A single tryptophan stands out among the mostly aliphatic and aromatic strand residues of the binding site on the target, a biotin/lipoyl attachment domain-containing protein from Chloroflexales. The binder was a helical minibinder of 76 residues.

Target sequence: MRKLLVTIDGTEFQVQVPEVPDSDGFFTVMVNGQPMRTALSSLADSEVLEWAMVNSRPYELQIDHELRWIQSRHGRHNVQVRDQDSRISHPRSTDGRIKAPIPGVVVRVLVDVGQEVELDQPLLVLEAMKMENEIRATRAGRIASLNATPGRAVQLGTLLAEIV

Starting binder: GESPREKFRRYLREWVENGGYLPPETIREMRRLMEEMIRENPPSPDRADSLLLVAAFAALEGKDDPDFQLALALNQ

All structures and binding outcomes described here were computational predictions, and none was measured. At the start, binder helices 1 and 2 lay around target W51 and M53, while helix 3 ran along a broad hydrophobic surface. Each mutant was made from, and compared with, the best design so far, called the baseline.

## Mutant 1

Changing A to M at position 56 and F to I at position 57 was predicted to impair binding severely. In helix 3, A56 had rested against target V6 and F13, and F57 against target Y59, L61, I70, S72 and H77. The mutant could not be placed reliably. Crowding at 56 or loss of the aromatic ring at 57 may have been responsible.

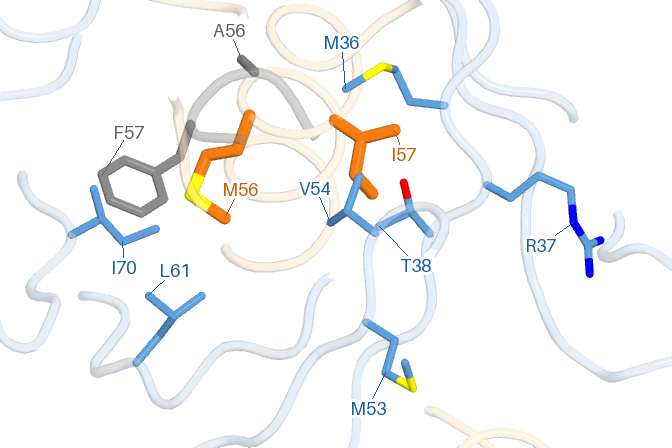
F57I and A56M laid onto the earlier pose, with old side chains gray, new ones orange and target residues, including V54, L61 and I70, blue. The close-ups each come from a single predicted structure, whose polar contacts are dashed; the text goes by what most predictions agree on, which may be fewer bonds.

## Mutant 2

With L to N at position 52 and A to V at position 58, the modelled interface deteriorated sharply. No trustworthy pose emerged. Binder L52 had covered target L4, V15 and V17, a greasy patch ill suited to an amide. A58 had fitted against target V54 and Y59, perhaps with little room for branching.

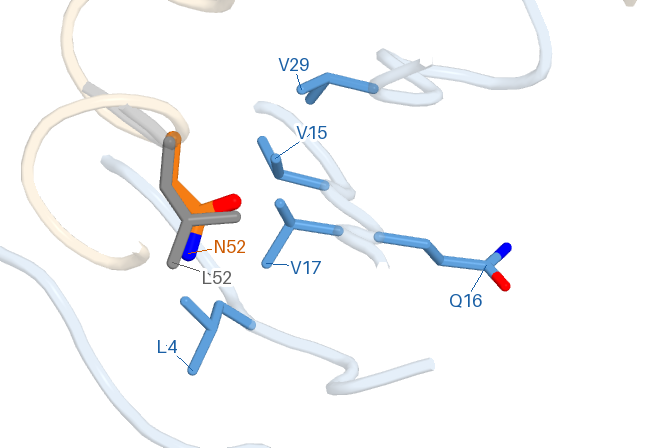
L52N with target L4, V15, V17 and V29.

## Mutant 3

The pairing of E to A at position 35 and A to L at position 59 was predicted to improve binding. In helix 2, alanine kept the contact with target D24 without setting a second negative charge beside it. In helix 3, leucine retained target F13 and M36 and also reached V31. Reduced repulsion and fuller packing could each have helped, and this mutant became the baseline.

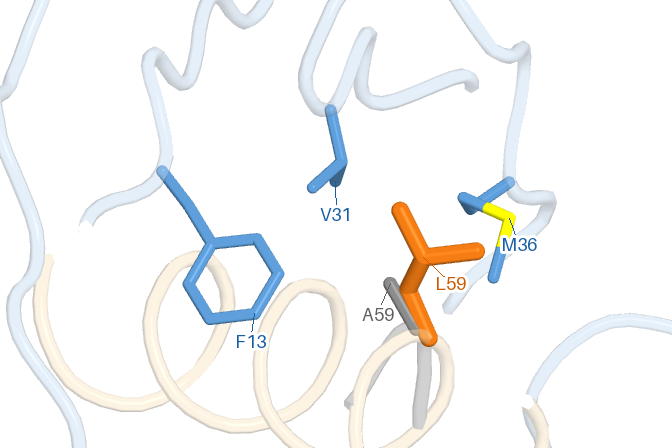
A59L with target F13, V31 and M36.

## Mutant 4

Mutating L to Y at position 53 and E to L at position 61 gave a design far inferior by the score. Binder L53 had nestled among target I8, I70 and V79, whereas tyrosine met L67 and V81 instead, suggesting that the ring did not fit the original recess. Binder E61 had only grazed the target in this baseline, and its replacement lay against target Y59 and H74.

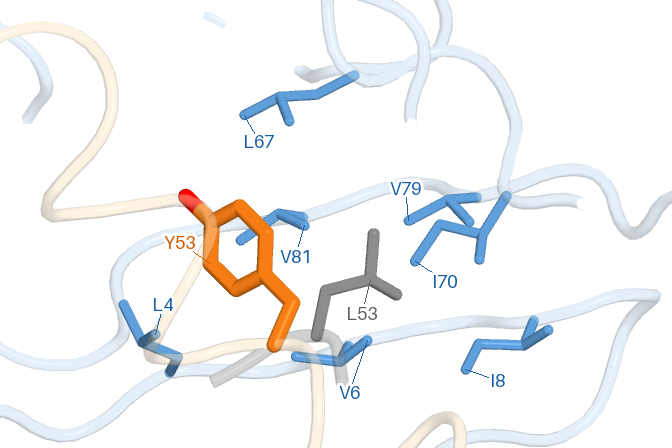
L53Y with target I8, L67, I70, V79 and V81.

## Mutant 5

The modelled interface improved with W to Y at position 15 and E to D at position 61. Tyrosine preserved the contact of helix 1 with target P58. Aspartate formed a salt bridge with target R57 and a hydrogen bond to target Y59, interactions that glutamate had made in the starting design but not in the baseline. The shorter acid may have held them more steadily, although its effect was not isolated. Both mutations were carried forward.

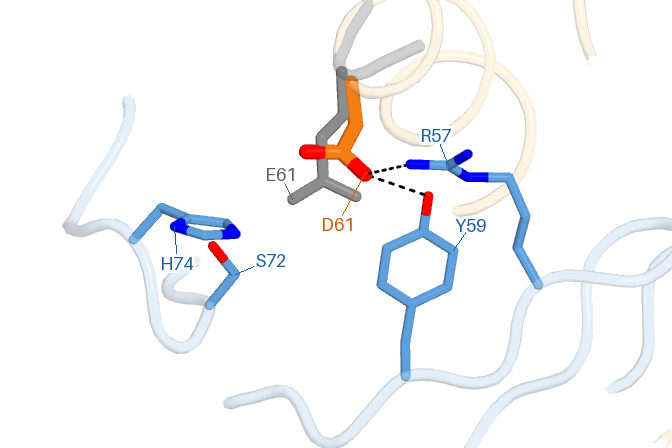
E61D with target R57, Y59, S72 and H74.

## Mutant 6

Introducing M to N at position 37 and L to I at position 52 was predicted to impair binding. Binder position 37 traded packing against target W51 for a hydrogen bond to S41. Isoleucine kept target L4, V15 and V17 but missed V29, which L52 had touched since mutant 3. The new polar bond apparently did not repay the lost hydrophobic contact.

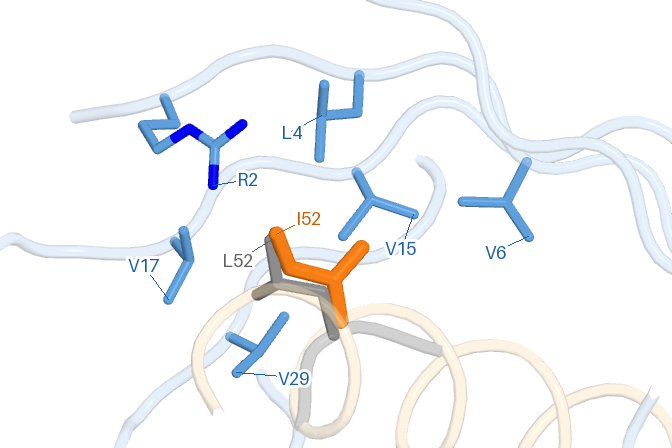
L52I with target L4, V15, V17 and V29.

## Mutant 7

A mutant carrying L to F at position 12 and R to F at position 31 was inferior by the score. In helix 1, F12 retained target P58, Y59 and E60 but lost W51. In helix 2, F31 added target M53 to the existing contact with F26. Losing the tryptophan contact may have outweighed that gain.

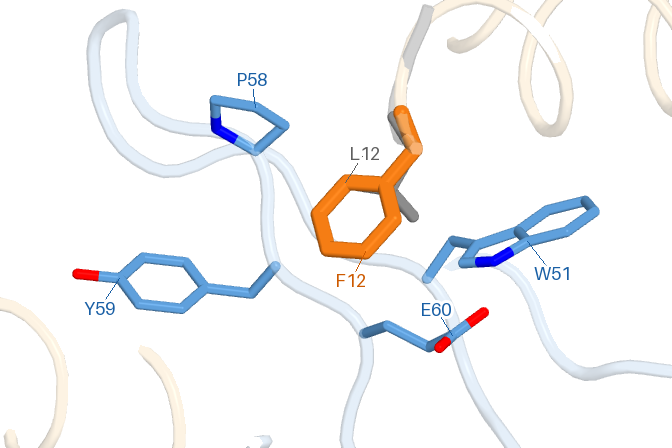
L12F with target W51, P58, Y59 and E60.

## Mutant 8

Together, Y to K at position 15, N to L at position 41, F to I at position 57 and A to V at position 58 made the modelled interface deteriorate greatly. Binder Y15 had touched target P58, and the loop residue N41 had touched target L43, but no dependable pose remained for comparison. The two helix 3 mutations had appeared separately in mutants 1 and 2, with the same result, which cast suspicion on both without isolating either.

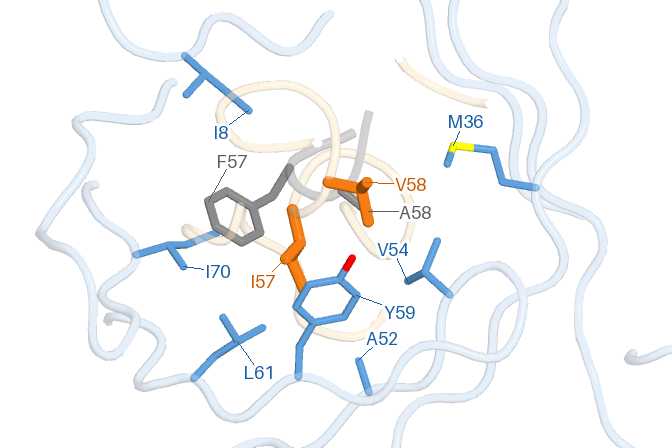
F57I and A58V with target V54, Y59, L61 and I70.

## Mutant 9

Binding was predicted to be much impaired by A to E at position 56 with N to S at position 75. Glutamate extended beyond target V6 and F13 to V15 and V31, placing a charge among nonpolar side chains, and binder L53 lost target I8. Serine gave up only a glancing contact with target P35, so burial of the acid seemed the likelier cause.

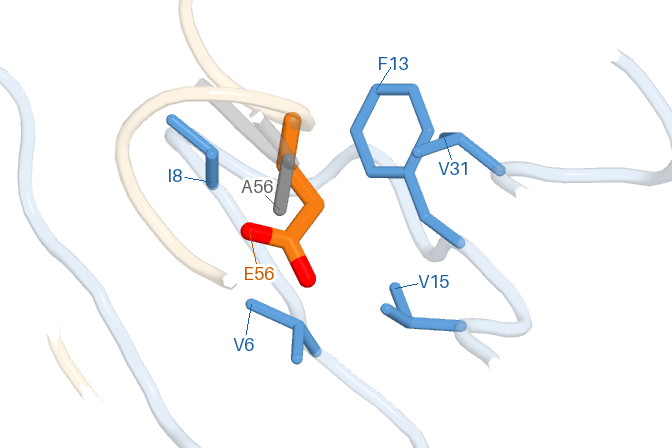
A56E with target V6, F13, V15 and V31.

## Mutant 10

The combination of V to E at position 16, R to N at position 31, I to V at position 38 and A to R at position 71 was superior by the score. Binder N31 exchanged packing on target F26 for a hydrogen bond to S56. In helix 4, R71 bonded to the backbone of target N55, where alanine had made no lasting contact, and binder F68 also gained N55.

The other mutations looked less helpful: E16 left target R73 and sat near the like-charged E60, while V38 merely brushed target A39 and its neighbours. The new bonds to the target loop plausibly outweighed these costs. All four mutations entered the baseline.

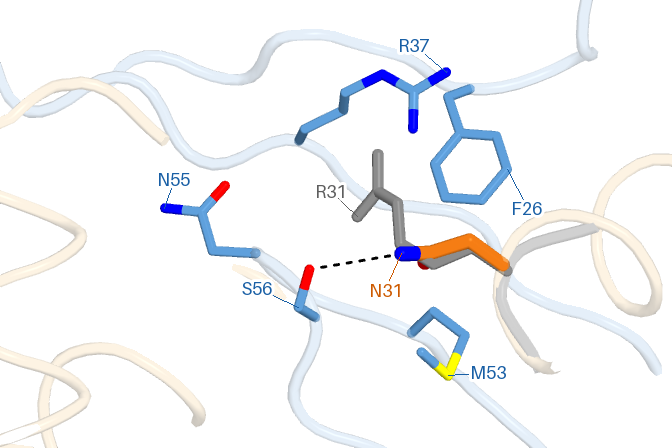
R31N with target F26, N55 and S56.

## Mutant 11

Predicted binding was essentially unchanged by Y to F at position 15, E to R at position 16, V to L at position 38 and D to A at position 49. Binder R16 formed a salt bridge with target E60 and touched R73, F15 added target R57, and L38 settled against target G25 and S41. However, A49 lost the salt bridge to target R2 and most of its contact with L67. Gains and losses may have cancelled, and the baseline was retained.

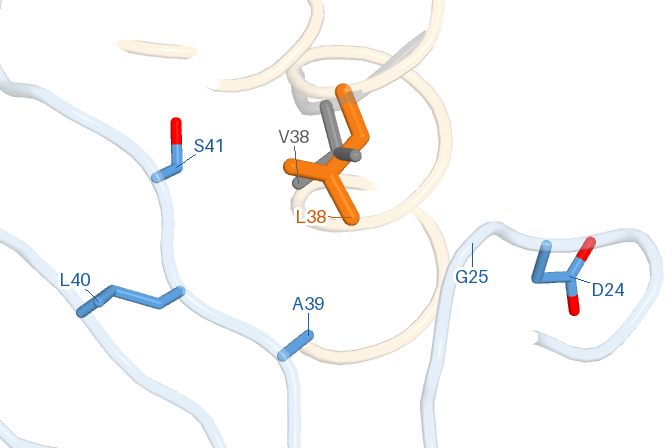
V38L, with the old binder laid onto the new pose, near target G25, A39 and S41.

## Mutant 12

The modelled interface deteriorated after L to Y at position 59 and D to W at position 65. Tyrosine kept target F13, V31 and M36 and added Q34, but binder A56 lost target F13. In the loop after helix 3, tryptophan found no stable partner, whereas D65 had paired with target R57. Either the missing salt bridge or the added bulk could explain the result.

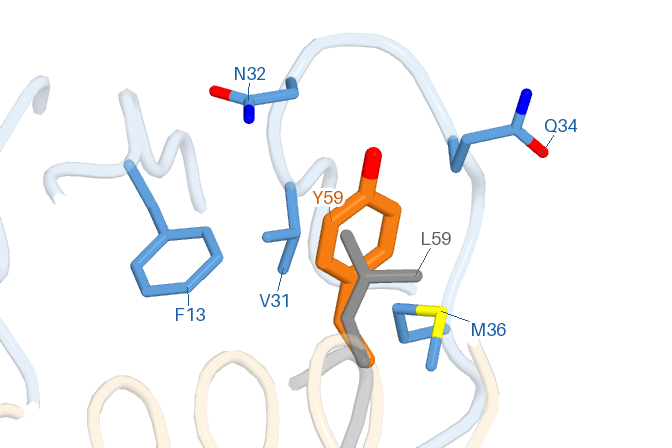
L59Y with target F13, V31, Q34 and M36.

## Mutant 13

Substituting R to E at position 9 and L to K at position 72 was predicted to impair binding. Binder E9 still lay against target W51. Binder L72 had packed against target Q34 and N55 and bonded to Q34 through its backbone, but lysine held none of this. Binder D65 also lost target R57 and F68 lost target N55, suggesting that helix 4 and its preceding loop had loosened.

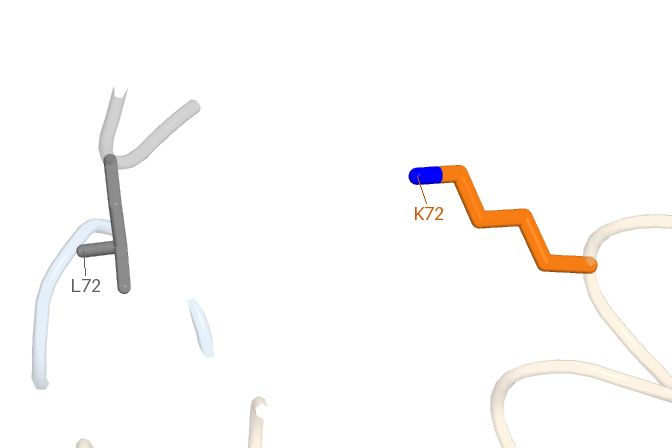
L72K, with the old binder laid onto the new pose and no target residue close enough to be drawn.

## Mutant 14

A design far inferior by the score resulted from L to N at position 12, A to L at position 55, F to Q at position 57 and N to W at position 75. The binder shifted on the target. Q57 kept none of the phenylalanine's contacts, and L55 only skimmed target V31, whereas alanine had fitted against V29 and T38. Binder N12 swapped its packing for a hydrogen bond to target E60, and W75 touched target Q34. Disruption of helix 3 probably dominated.

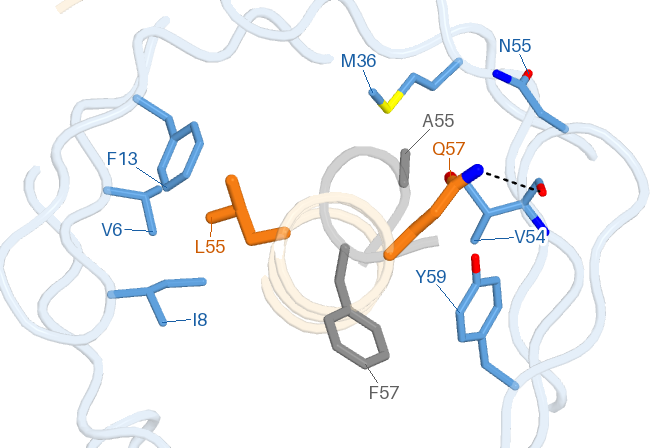
F57Q and A55L with target F13, M36, V54 and Y59.

## Mutant 15

With L to Y at position 53 and D to E at position 65, a large impairment of binding was predicted. Binder E65 preserved the salt bridge to target R57. Tyrosine bonded to the backbone of target L67 and touched I70, V79 and V81, but again lost I8, and binder D49, L52 and A55 each lost a contact. Alongside mutant 4, this suggested that tyrosine was too large for helix 3 to seat properly.

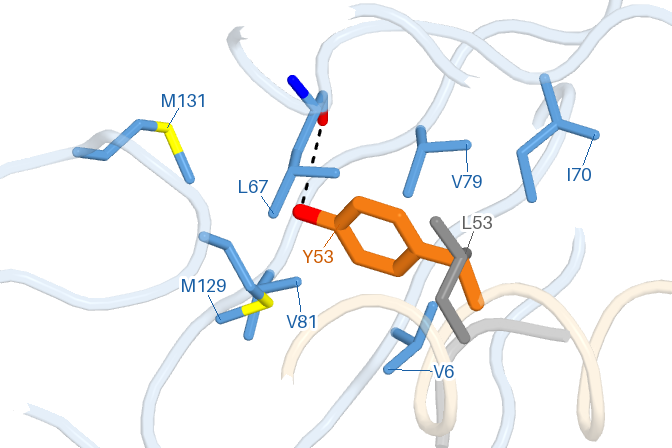
L53Y with target L67, I70, V79 and V81.

## Mutant 16

Changing F to P at position 8 and F to I at position 68 caused the modelled interface to deteriorate. Proline kept target W51 but lost M53, and binder R5 and R9 both left W51, consistent with proline distorting helix 1. In helix 4, isoleucine scarcely reached target R57, whereas the ring had covered M36, N55 and R57.

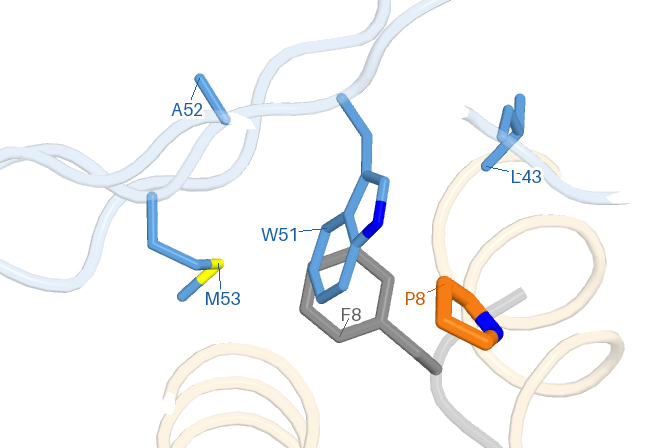
F8P with target W51 and M53.

## Mutant 17

The set of L to N at position 12, M to Q at position 30, L to A at position 51 and D to N at position 65 was predicted to impair binding greatly. Binder N12 lost target W51, A51 kept target F27 but not T38, and neutral N65 lost the salt bridge to target R57. Q30 still met target M53 and P58, though with a more polar side chain. Weakening at several separate places probably added up.

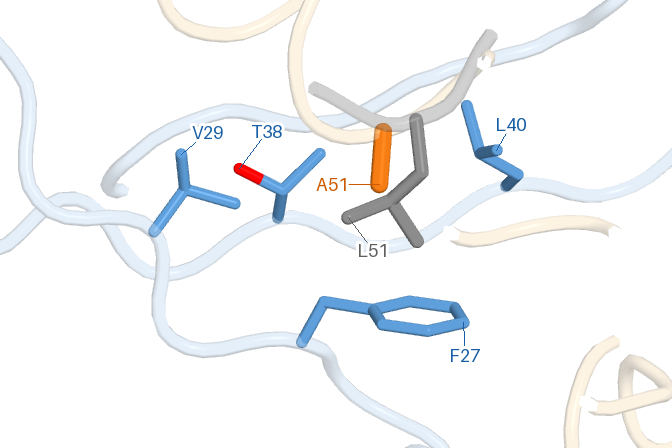
L51A with target F27, V29, T38 and L40.

## Mutant 18

Mutating F to L at position 8, L to M at position 12, M to T at position 30 and L to I at position 59 proved far inferior by the score. Binder L8 lost target M53, M12 lost target E60, and T30 lost target P58, while I59 kept the leucine's partners. Elsewhere, contacts with target S56, I63 and T38 disappeared. Thinner packing by helices 1 and 2 may have contributed, though these modest changes did not fully explain so large a decline.

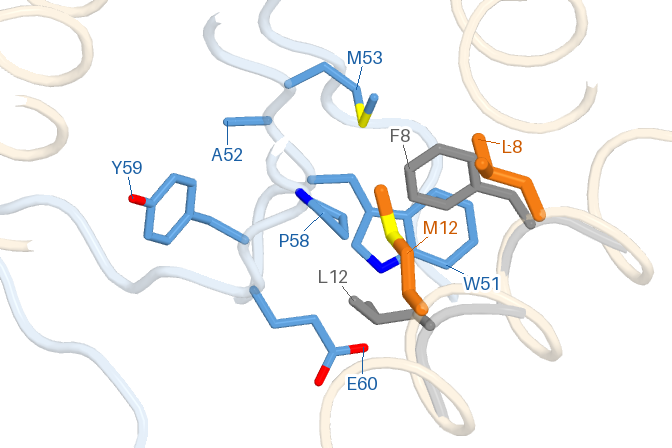
L12M and F8L with target W51, M53, P58 and E60.

## Final design and target preferences

Mutant 10 was the best design overall, combining the mutations of mutants 3, 5 and 10. Its interface was modelled with confidence and was far superior to the starting one by the score.

Final binder: GESPREKFRRYLREYEENGGYLPPETIREMNRLMAEMVRENPPSPDRADSLLLVAAFALLDGKDDPDFQLRLALNQ

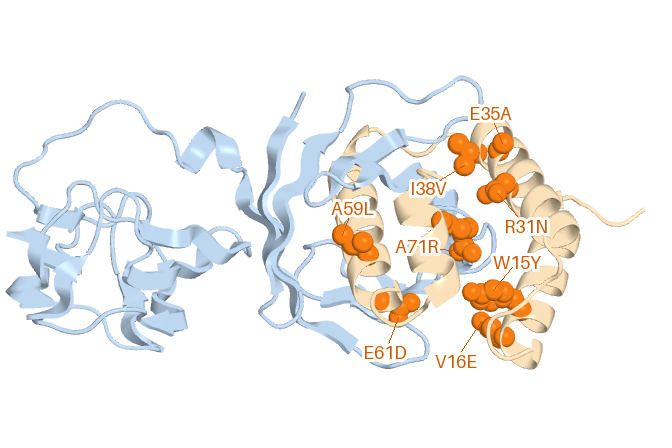
The whole final complex, with the target pale blue, the binder pale orange and side chains that differ from the start as orange spheres.

Because mutations were always made in groups, preferences at single positions remained inferences. The predictions favored a closely fitted hydrophobic helix 3: leucine at binder positions 51, 52, 53 and 59, phenylalanine at 57, and alanine at 55, 56 and 58. Around target W51, M53 and P58, they favored retaining binder F8, L12, M30 and M37, alongside the extensively packed M34, which was never varied. Binder F68 and L72 supplied further packing near target N55.

At the rim, the predictions favored acids at binder positions 61 and 65 facing target R57, hydrogen-bonding side chains at 31 and 71 facing target S56 and N55, and a neutral residue at 35 beside target D24. They disfavored charges or amides on the hydrophobic face of helix 3, larger side chains at its three alanine positions, tyrosine at 53, proline within helix 1, and loss of the aromatic ring at 57.